Design review of an antibody Fv against an archaeal core-binding domain

The target was a core-binding (CB) domain-containing protein from Archaea, possibly one domain of a longer chain: MAEEERKPFVEKCEAILDEFYDYLVDEKSLSERTANSHYQVIHIFNEFLARQTDVGDYSEVTKGIANTYFKQWYRRKVWGGPNIDRISITLKKFFLFLKEKKGIHNKKVLEE

The starting Fv, heavy and light variable domains: VH: EVQLVESGGGLVQPGGSLRLSCAASGYISRRALINWVRQAPGKGLEWVGWILVSNREPTYAADFKRRFTFSLDTSKSTAYLQMNSLRAEDTAVYYCAKQIYLGPGQPSSMDVWGQGTLVTVSS VL: DIQMTQSPSSLSASVGDRVTITCSASQDVKIGLNWYQQKPGKAPKVLIYFIKIEKSGVPSRFSGSGSGTDFTLTISSLQPEDFATYYCQQDRSTPLTFGQGTKVEIK

Binder residues carry the prefix H: or L: and are numbered sequentially along each chain, not by an antibody scheme. Unprefixed residues are the target's. All structures and effects of sequence changes were computed rather than measured.

The site was mostly helical. The heavy chain faced an acidic stretch (E14, D18, D22) and the neighboring Y21, N36, Y39, Q40 and H43. The light chain, mainly through CDR-L2, covered I44, E47, R51 and the region from W73 to G80.

The first mutant combined H:G26→A, H:I100→L and L:I31→F. The glycine had no stable contact, H:I100 lay against Y39 and H43, and L:I31 touched G80. With these changes, predicted binding went down. The phenylalanine reached W79, but H:L100 lost Y39, and L:S56 lost its hydrogen bonds to E47. Those losses may have outweighed the added packing, and the starting design remained the current lead.

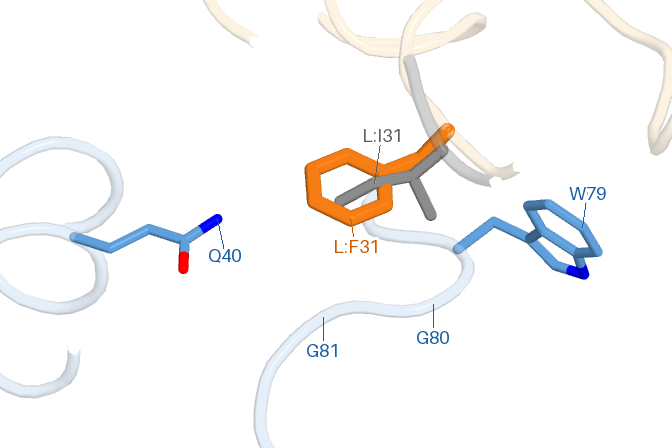
L:I31→F is shown with Q40, W79, G80 and G81, the old side chain in gray, the new one in orange and target residues in blue. Throughout, dashed lines are the polar contacts of just the one model drawn; the text counts only contacts that most of the models share.

Next came H:L102→F, H:Q106→S and H:S109→G in CDR-H3. H:L102 rested on Y39, Q40 and H43, H:Q106 grazed Q40, and H:S109 had no regular partner. Predicted affinity rose, and all three were carried forward. H:F102 kept the leucine's partners, while the other two positions made no lasting contact. L:Y49 gained a hydrogen bond to H43, L:F50 reached Q40, and L:I53 traded K77 for I44. A flat ring plausibly suited the Y39 and H43 surface, though its contribution was not isolated.

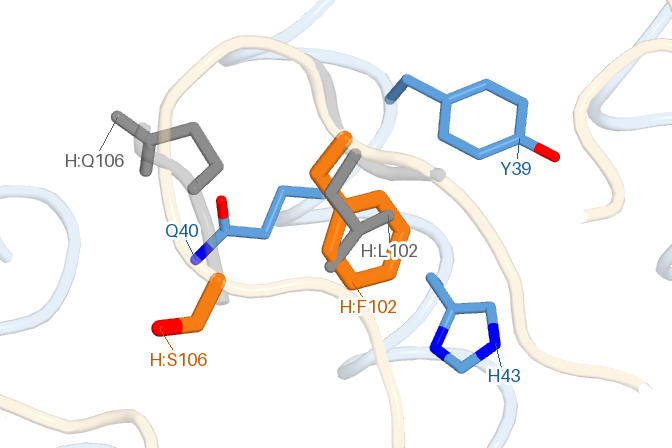
H:L102→F and H:Q106→S are shown with Y39, Q40 and H43.

L:K55→Y was paired with L:D91→T. The lysine packed against E47, formed a salt bridge with it and made a backbone hydrogen bond to R51, whereas L:D91 had no stable contact. Introducing the pair raised predicted binding, and this mutant became the current lead. The tyrosine kept the packing and the backbone bond, and L:T91 stayed clear of the target. The salt bridge went, as did the L:S56 backbone bond to E47, so the contacts did not explain the gain.

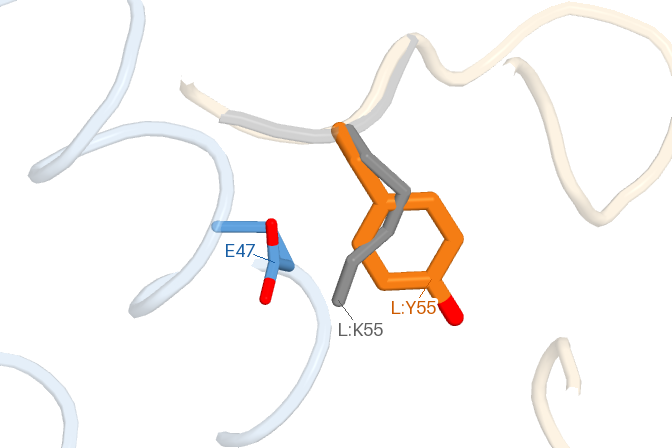
L:K55→Y is shown with E47.

H:R30→I, H:Y101→D and L:Y55→F altered a salt bridge to D22, a glancing contact with Y39, and the contacts with E47 and R51, respectively. Predicted binding went down sharply, and the complex could not be modelled reliably. Removing a positive charge and adding a negative one near an acidic helix was a plausible cause.

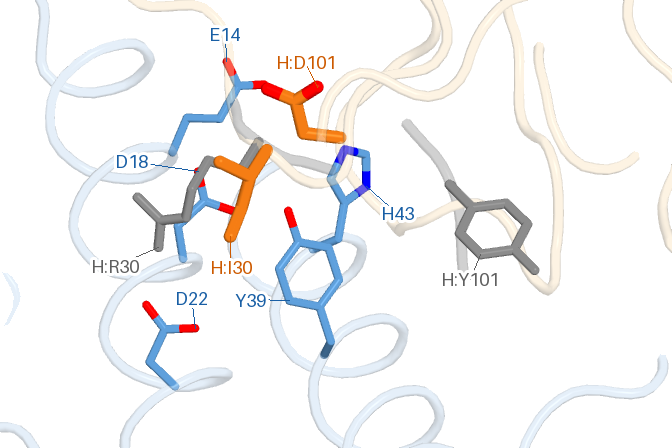
H:R30→I and H:Y101→D, laid onto the earlier design's pose, are shown with E14, D18, D22, Y39 and H43.

Another mutant carried H:S29→R, L:I53→E and L:S56→R. H:S29 hydrogen-bonded to D18, L:I53 sat against I44, W73 and V78, and L:S56 touched A50 and R51. Computed affinity fell steeply. H:R29 bonded to Y39 and H43 and formed a salt bridge with E14, while H:K98 lost its own. L:R56 paired with E47 but lay near the like-charged R51, and L:E53 touched only K77. The new salt bridges probably could not repay displaced contacts and the abandoned hydrophobic patch.

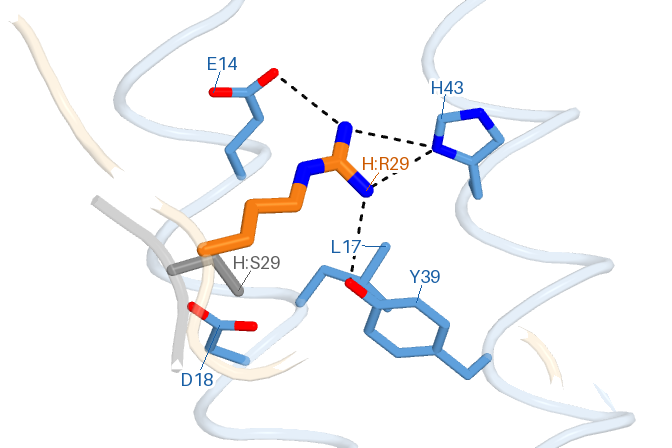
H:S29→R is shown with E14, L17, D18, Y39 and H43.

H:R31→M came with L:F50→W. The arginine lay along Y21 and Y39 and hydrogen-bonded to N36, and the phenylalanine covered Q40 and I44. These changes greatly lowered predicted binding, leaving no dependable structure. Methionine could not reproduce the arginine's polar tip, and tryptophan may have been too bulky.

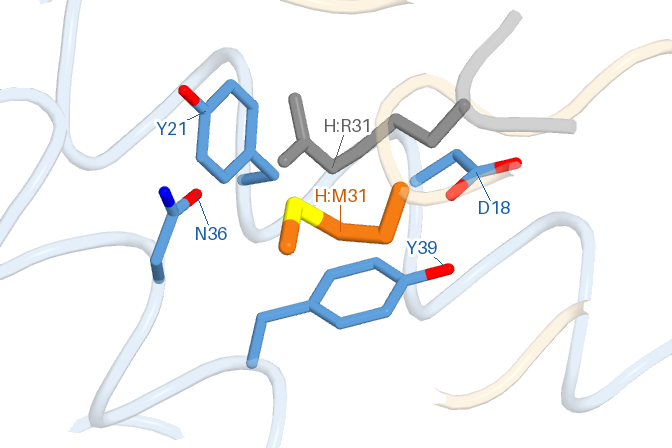
H:R31→M is shown with D18, Y21, N36 and Y39.

H:R31→W replaced the same arginine, alongside H:S108→R at a serine that only brushed H43. Predicted binding went far down, with the binder's placement uncertain. An aromatic ring may have been a poor substitute for a flexible cation beside two tyrosines, although crowding by H:R108 was also possible.

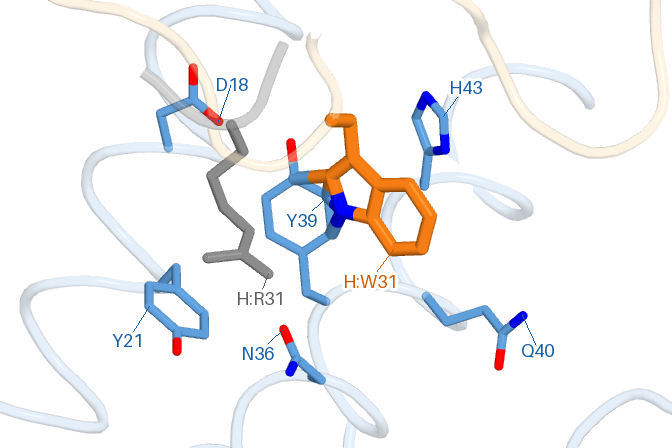
H:R31→W is shown with D18, Y21, N36, Y39, Q40 and H43.

H:I100→V and L:F50→I shrank the side chains lying on Y39 and H43 and on Q40 and I44, respectively. Expected affinity dropped markedly. The valine kept both partners, while the isoleucine kept only I44. That hinted at a need for the ring's reach toward Q40, though it was a small visible difference for so large a drop.

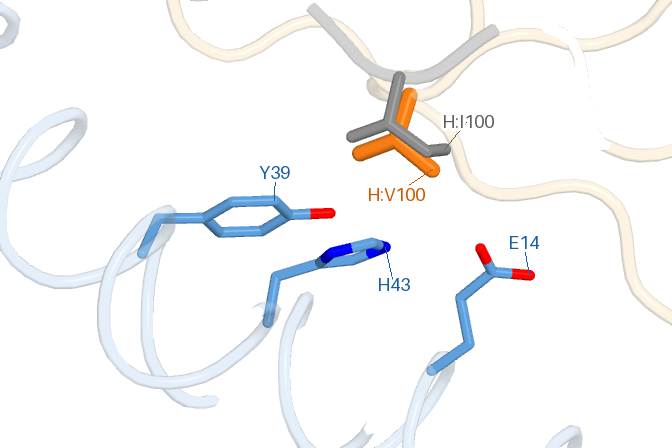
H:I100→V is shown with E14, Y39 and H43.

H:R30→K, L:Y55→L and L:T91→S changed the partner of D22, the tyrosine at E47 and R51, and a threonine with no stable contact. Together they lowered predicted binding by a wide margin. The lysine and leucine preserved their predecessors' contacts, yet H:I100 lost H43, L:I53 lost I44, and L:K52 lost a backbone bond to K77. Conservative changes had apparently disturbed the fit nearby. The current lead stood.

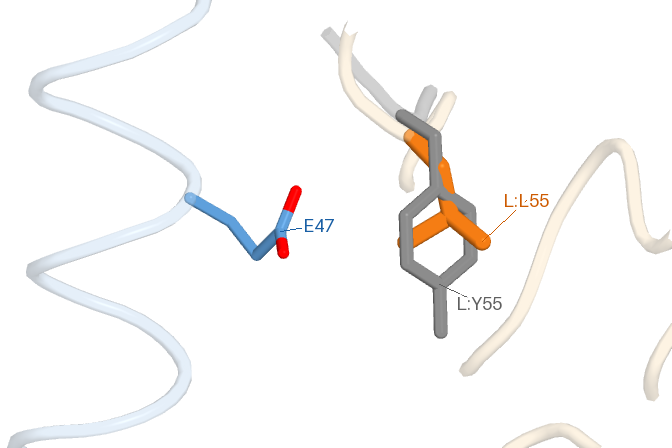
L:Y55→L is shown with E47.

H:Y101→L, H:P107→T and L:S93→D involved peripheral residues, of which only the tyrosine grazed the target, at Y39. Predicted binding went up, and all three entered the current lead. The new residues added no direct contact. However, H:S106 gained a hydrogen bond to Q40, H:I100 exchanged H43 for E14, and L:K52 gave up its bond to the R76 backbone. The benefit was probably indirect, perhaps a resettling of CDR-H3.

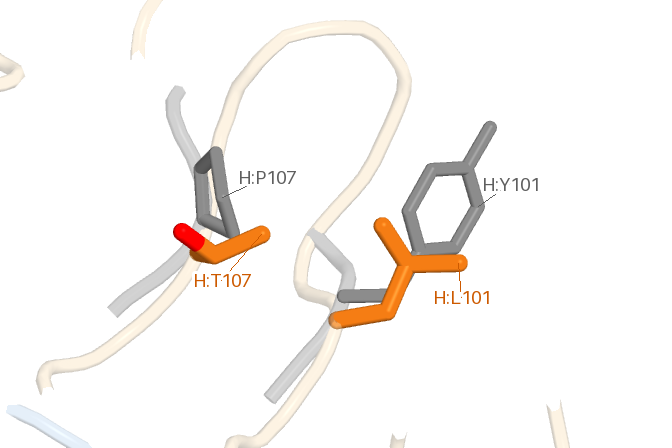
H:Y101→L and H:P107→T are shown, with no target residue near enough to draw.

H:I100→L was then combined with H:F102→T and L:Y49→V. H:I100 now touched E14 and Y39, H:F102 covered Y39, Q40 and H43, and L:Y49 bonded to H43 and leaned on E47. Modelled affinity fell heavily. The leucine sat on Y39 and H43, the threonine lost Q40, and the valine made no stable contact. L:F50 also lost Q40 and I44. Removing two rings likely hollowed out the center of the interface, despite new contacts from H:P104 and H:S108.

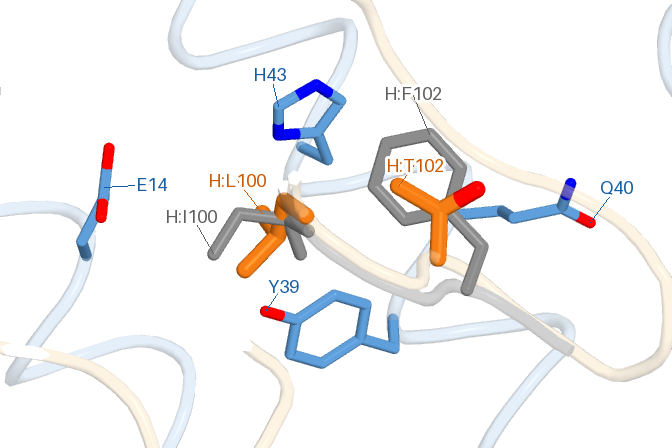
H:F102→T and H:I100→L are shown with E14, Y39, Q40 and H43.

L:E54→Q and L:Y55→S replaced a glutamate salt-bridged to both R51 and K77 and the tyrosine at E47 and R51. The pair lowered predicted binding substantially. Glutamine still touched R51 but formed neither salt bridge, and serine only skimmed E47 and R51. The loss of both charge pairing and packing was the likely reason.

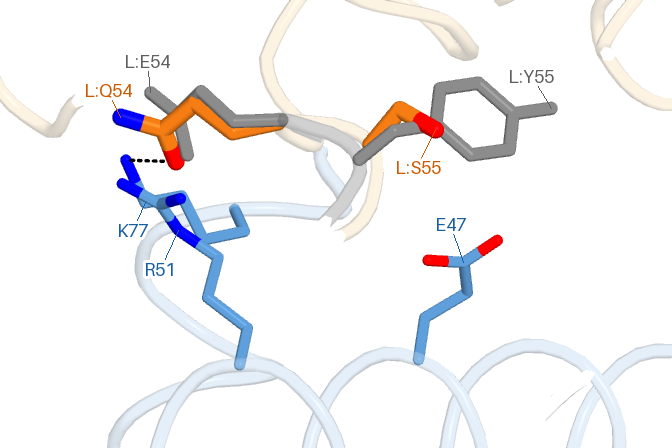
L:E54→Q and L:Y55→S are shown with E47, R51 and K77.

H:P104→V and H:S108→R, at residues marginally touching N36 and H43 respectively, were joined by L:S56→L, at the serine against A50 and R51. Predicted binding went down a long way. The valine had no stable contact, the arginine bonded to H43 and E47, and the leucine met E3 and R6 instead of the serine's partners. H:S29 and H:I100 lost E14, and H:S106 lost Q40, suggesting that the larger side chains shifted the fit.

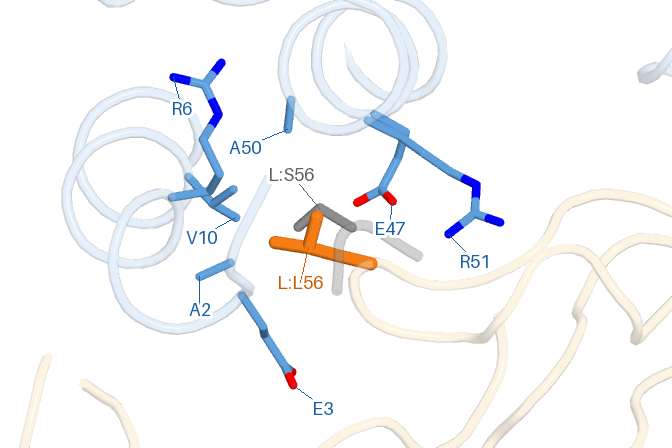
L:S56→L is shown with A2, E3, R6, V10, E47, A50 and R51.

L:K52→D and L:E54→P changed a lysine that touched K77 and W79, with a backbone bond to K77, and the glutamate bridging R51 and K77. Predicted affinity fell drastically, and no reliable complex emerged. Proline removed the acid between two basic residues and may also have distorted CDR-L2, while aspartate lacked the lysine's long packing surface.

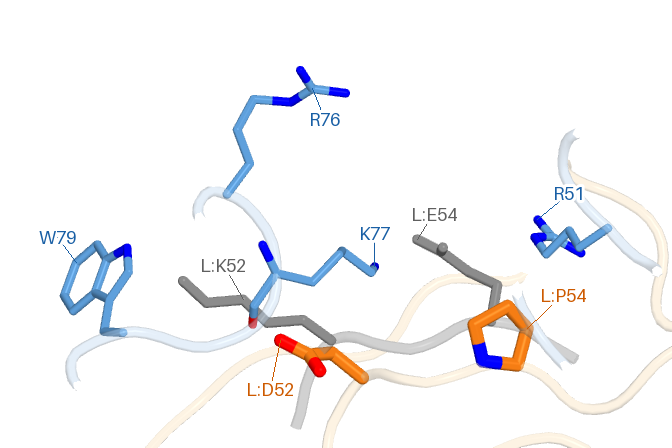
L:K52→D and L:E54→P are shown with R51, R76, K77 and W79.

H:R31→F and H:F102→S altered the arginine at Y21, N36 and Y39 and the ring over Y39, Q40 and H43. They lowered predicted binding severely. H:F31 touched D18 and both tyrosines but lost the N36 hydrogen bond, and H:S102 retained only Q40. Both losses probably mattered, since an uncharged ring now faced an acid and little was left to cover H43.

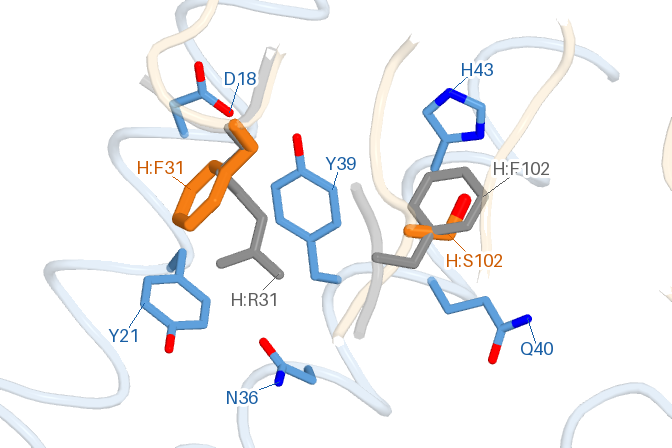
H:R31→F and H:F102→S are shown with D18, Y21, N36, Y39, Q40 and H43.

H:R56→G, H:S106→K and L:Y55→K changed an arginine with no stable contact, the serine bonded to Q40, and the tyrosine at E47 and R51. Predicted binding went down, and the current lead was kept. L:K55 restored the E47 salt bridge, but H:K106 only grazed Q40, H:V2 lost E11, and H:I100 lost E14. The salt bridge apparently did not offset these losses.

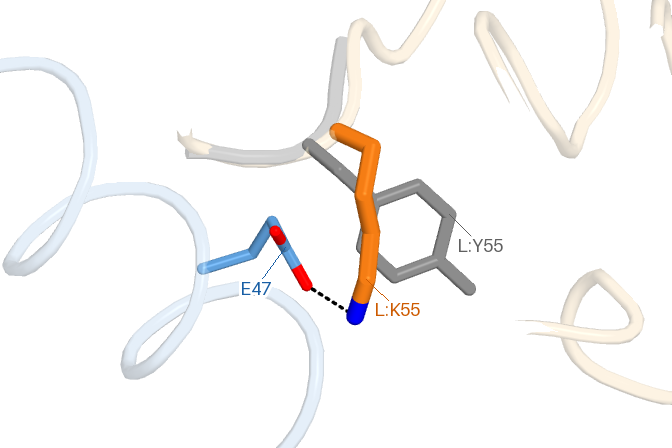
L:Y55→K is shown with E47.

The best design carried H:Y101→L, H:L102→F, H:Q106→S, H:P107→T, H:S109→G, L:K55→Y, L:D91→T and L:S93→D. Its interface was modelled with confidence, and its predicted binding was far better than at the start: VH: EVQLVESGGGLVQPGGSLRLSCAASGYISRRALINWVRQAPGKGLEWVGWILVSNREPTYAADFKRRFTFSLDTSKSTAYLQMNSLRAEDTAVYYCAKQILFGPGSTSGMDVWGQGTLVTVSS VL: DIQMTQSPSSLSASVGDRVTITCSASQDVKIGLNWYQQKPGKAPKVLIYFIKIEYSGVPSRFSGSGSGTDFTLTISSLQPEDFATYYCQQTRDTPLTFGQGTKVEIK

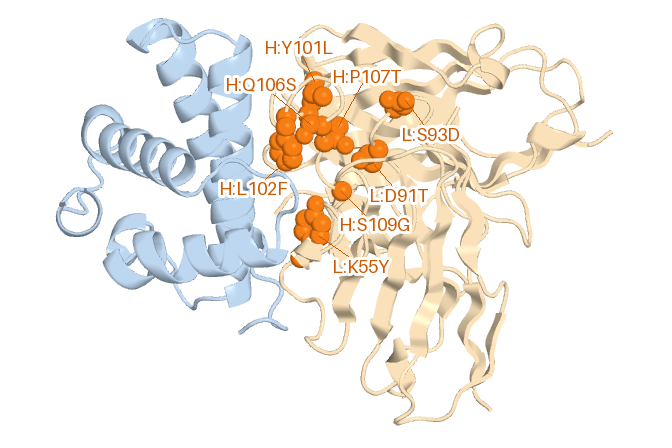
The final complex is shown with the target in pale blue, the binder in pale orange and side chains that differ from the start as orange spheres.

No change was tested alone, so the preferences for this target were inferred from combinations. The predictions favored an aromatic center on Y39, Q40, H43, I44 and E47, supplied by H:F102, L:Y49, L:F50 and L:Y55, with isoleucines at H:100 and L:53 beside it. They favored positive charge along the acidic helix, with H:K98 at E14 and H:R30 at D22, and an arginine at H:31 to pack on Y21 and Y39 while bonding to N36. On the basic side, they favored an acid at L:54 between R51 and K77, with L:K52 lying along K77 and W79. Small polar residues suited H:29, H:106, H:108 and L:56.

The predictions argued against shrinking the central rings, making H:31 hydrophobic, neutralizing L:54, or putting long side chains in place of those serines. An extra salt bridge was a poor guide, because every mutant that gained one through a new arginine or lysine also lost other contacts and had lower predicted affinity.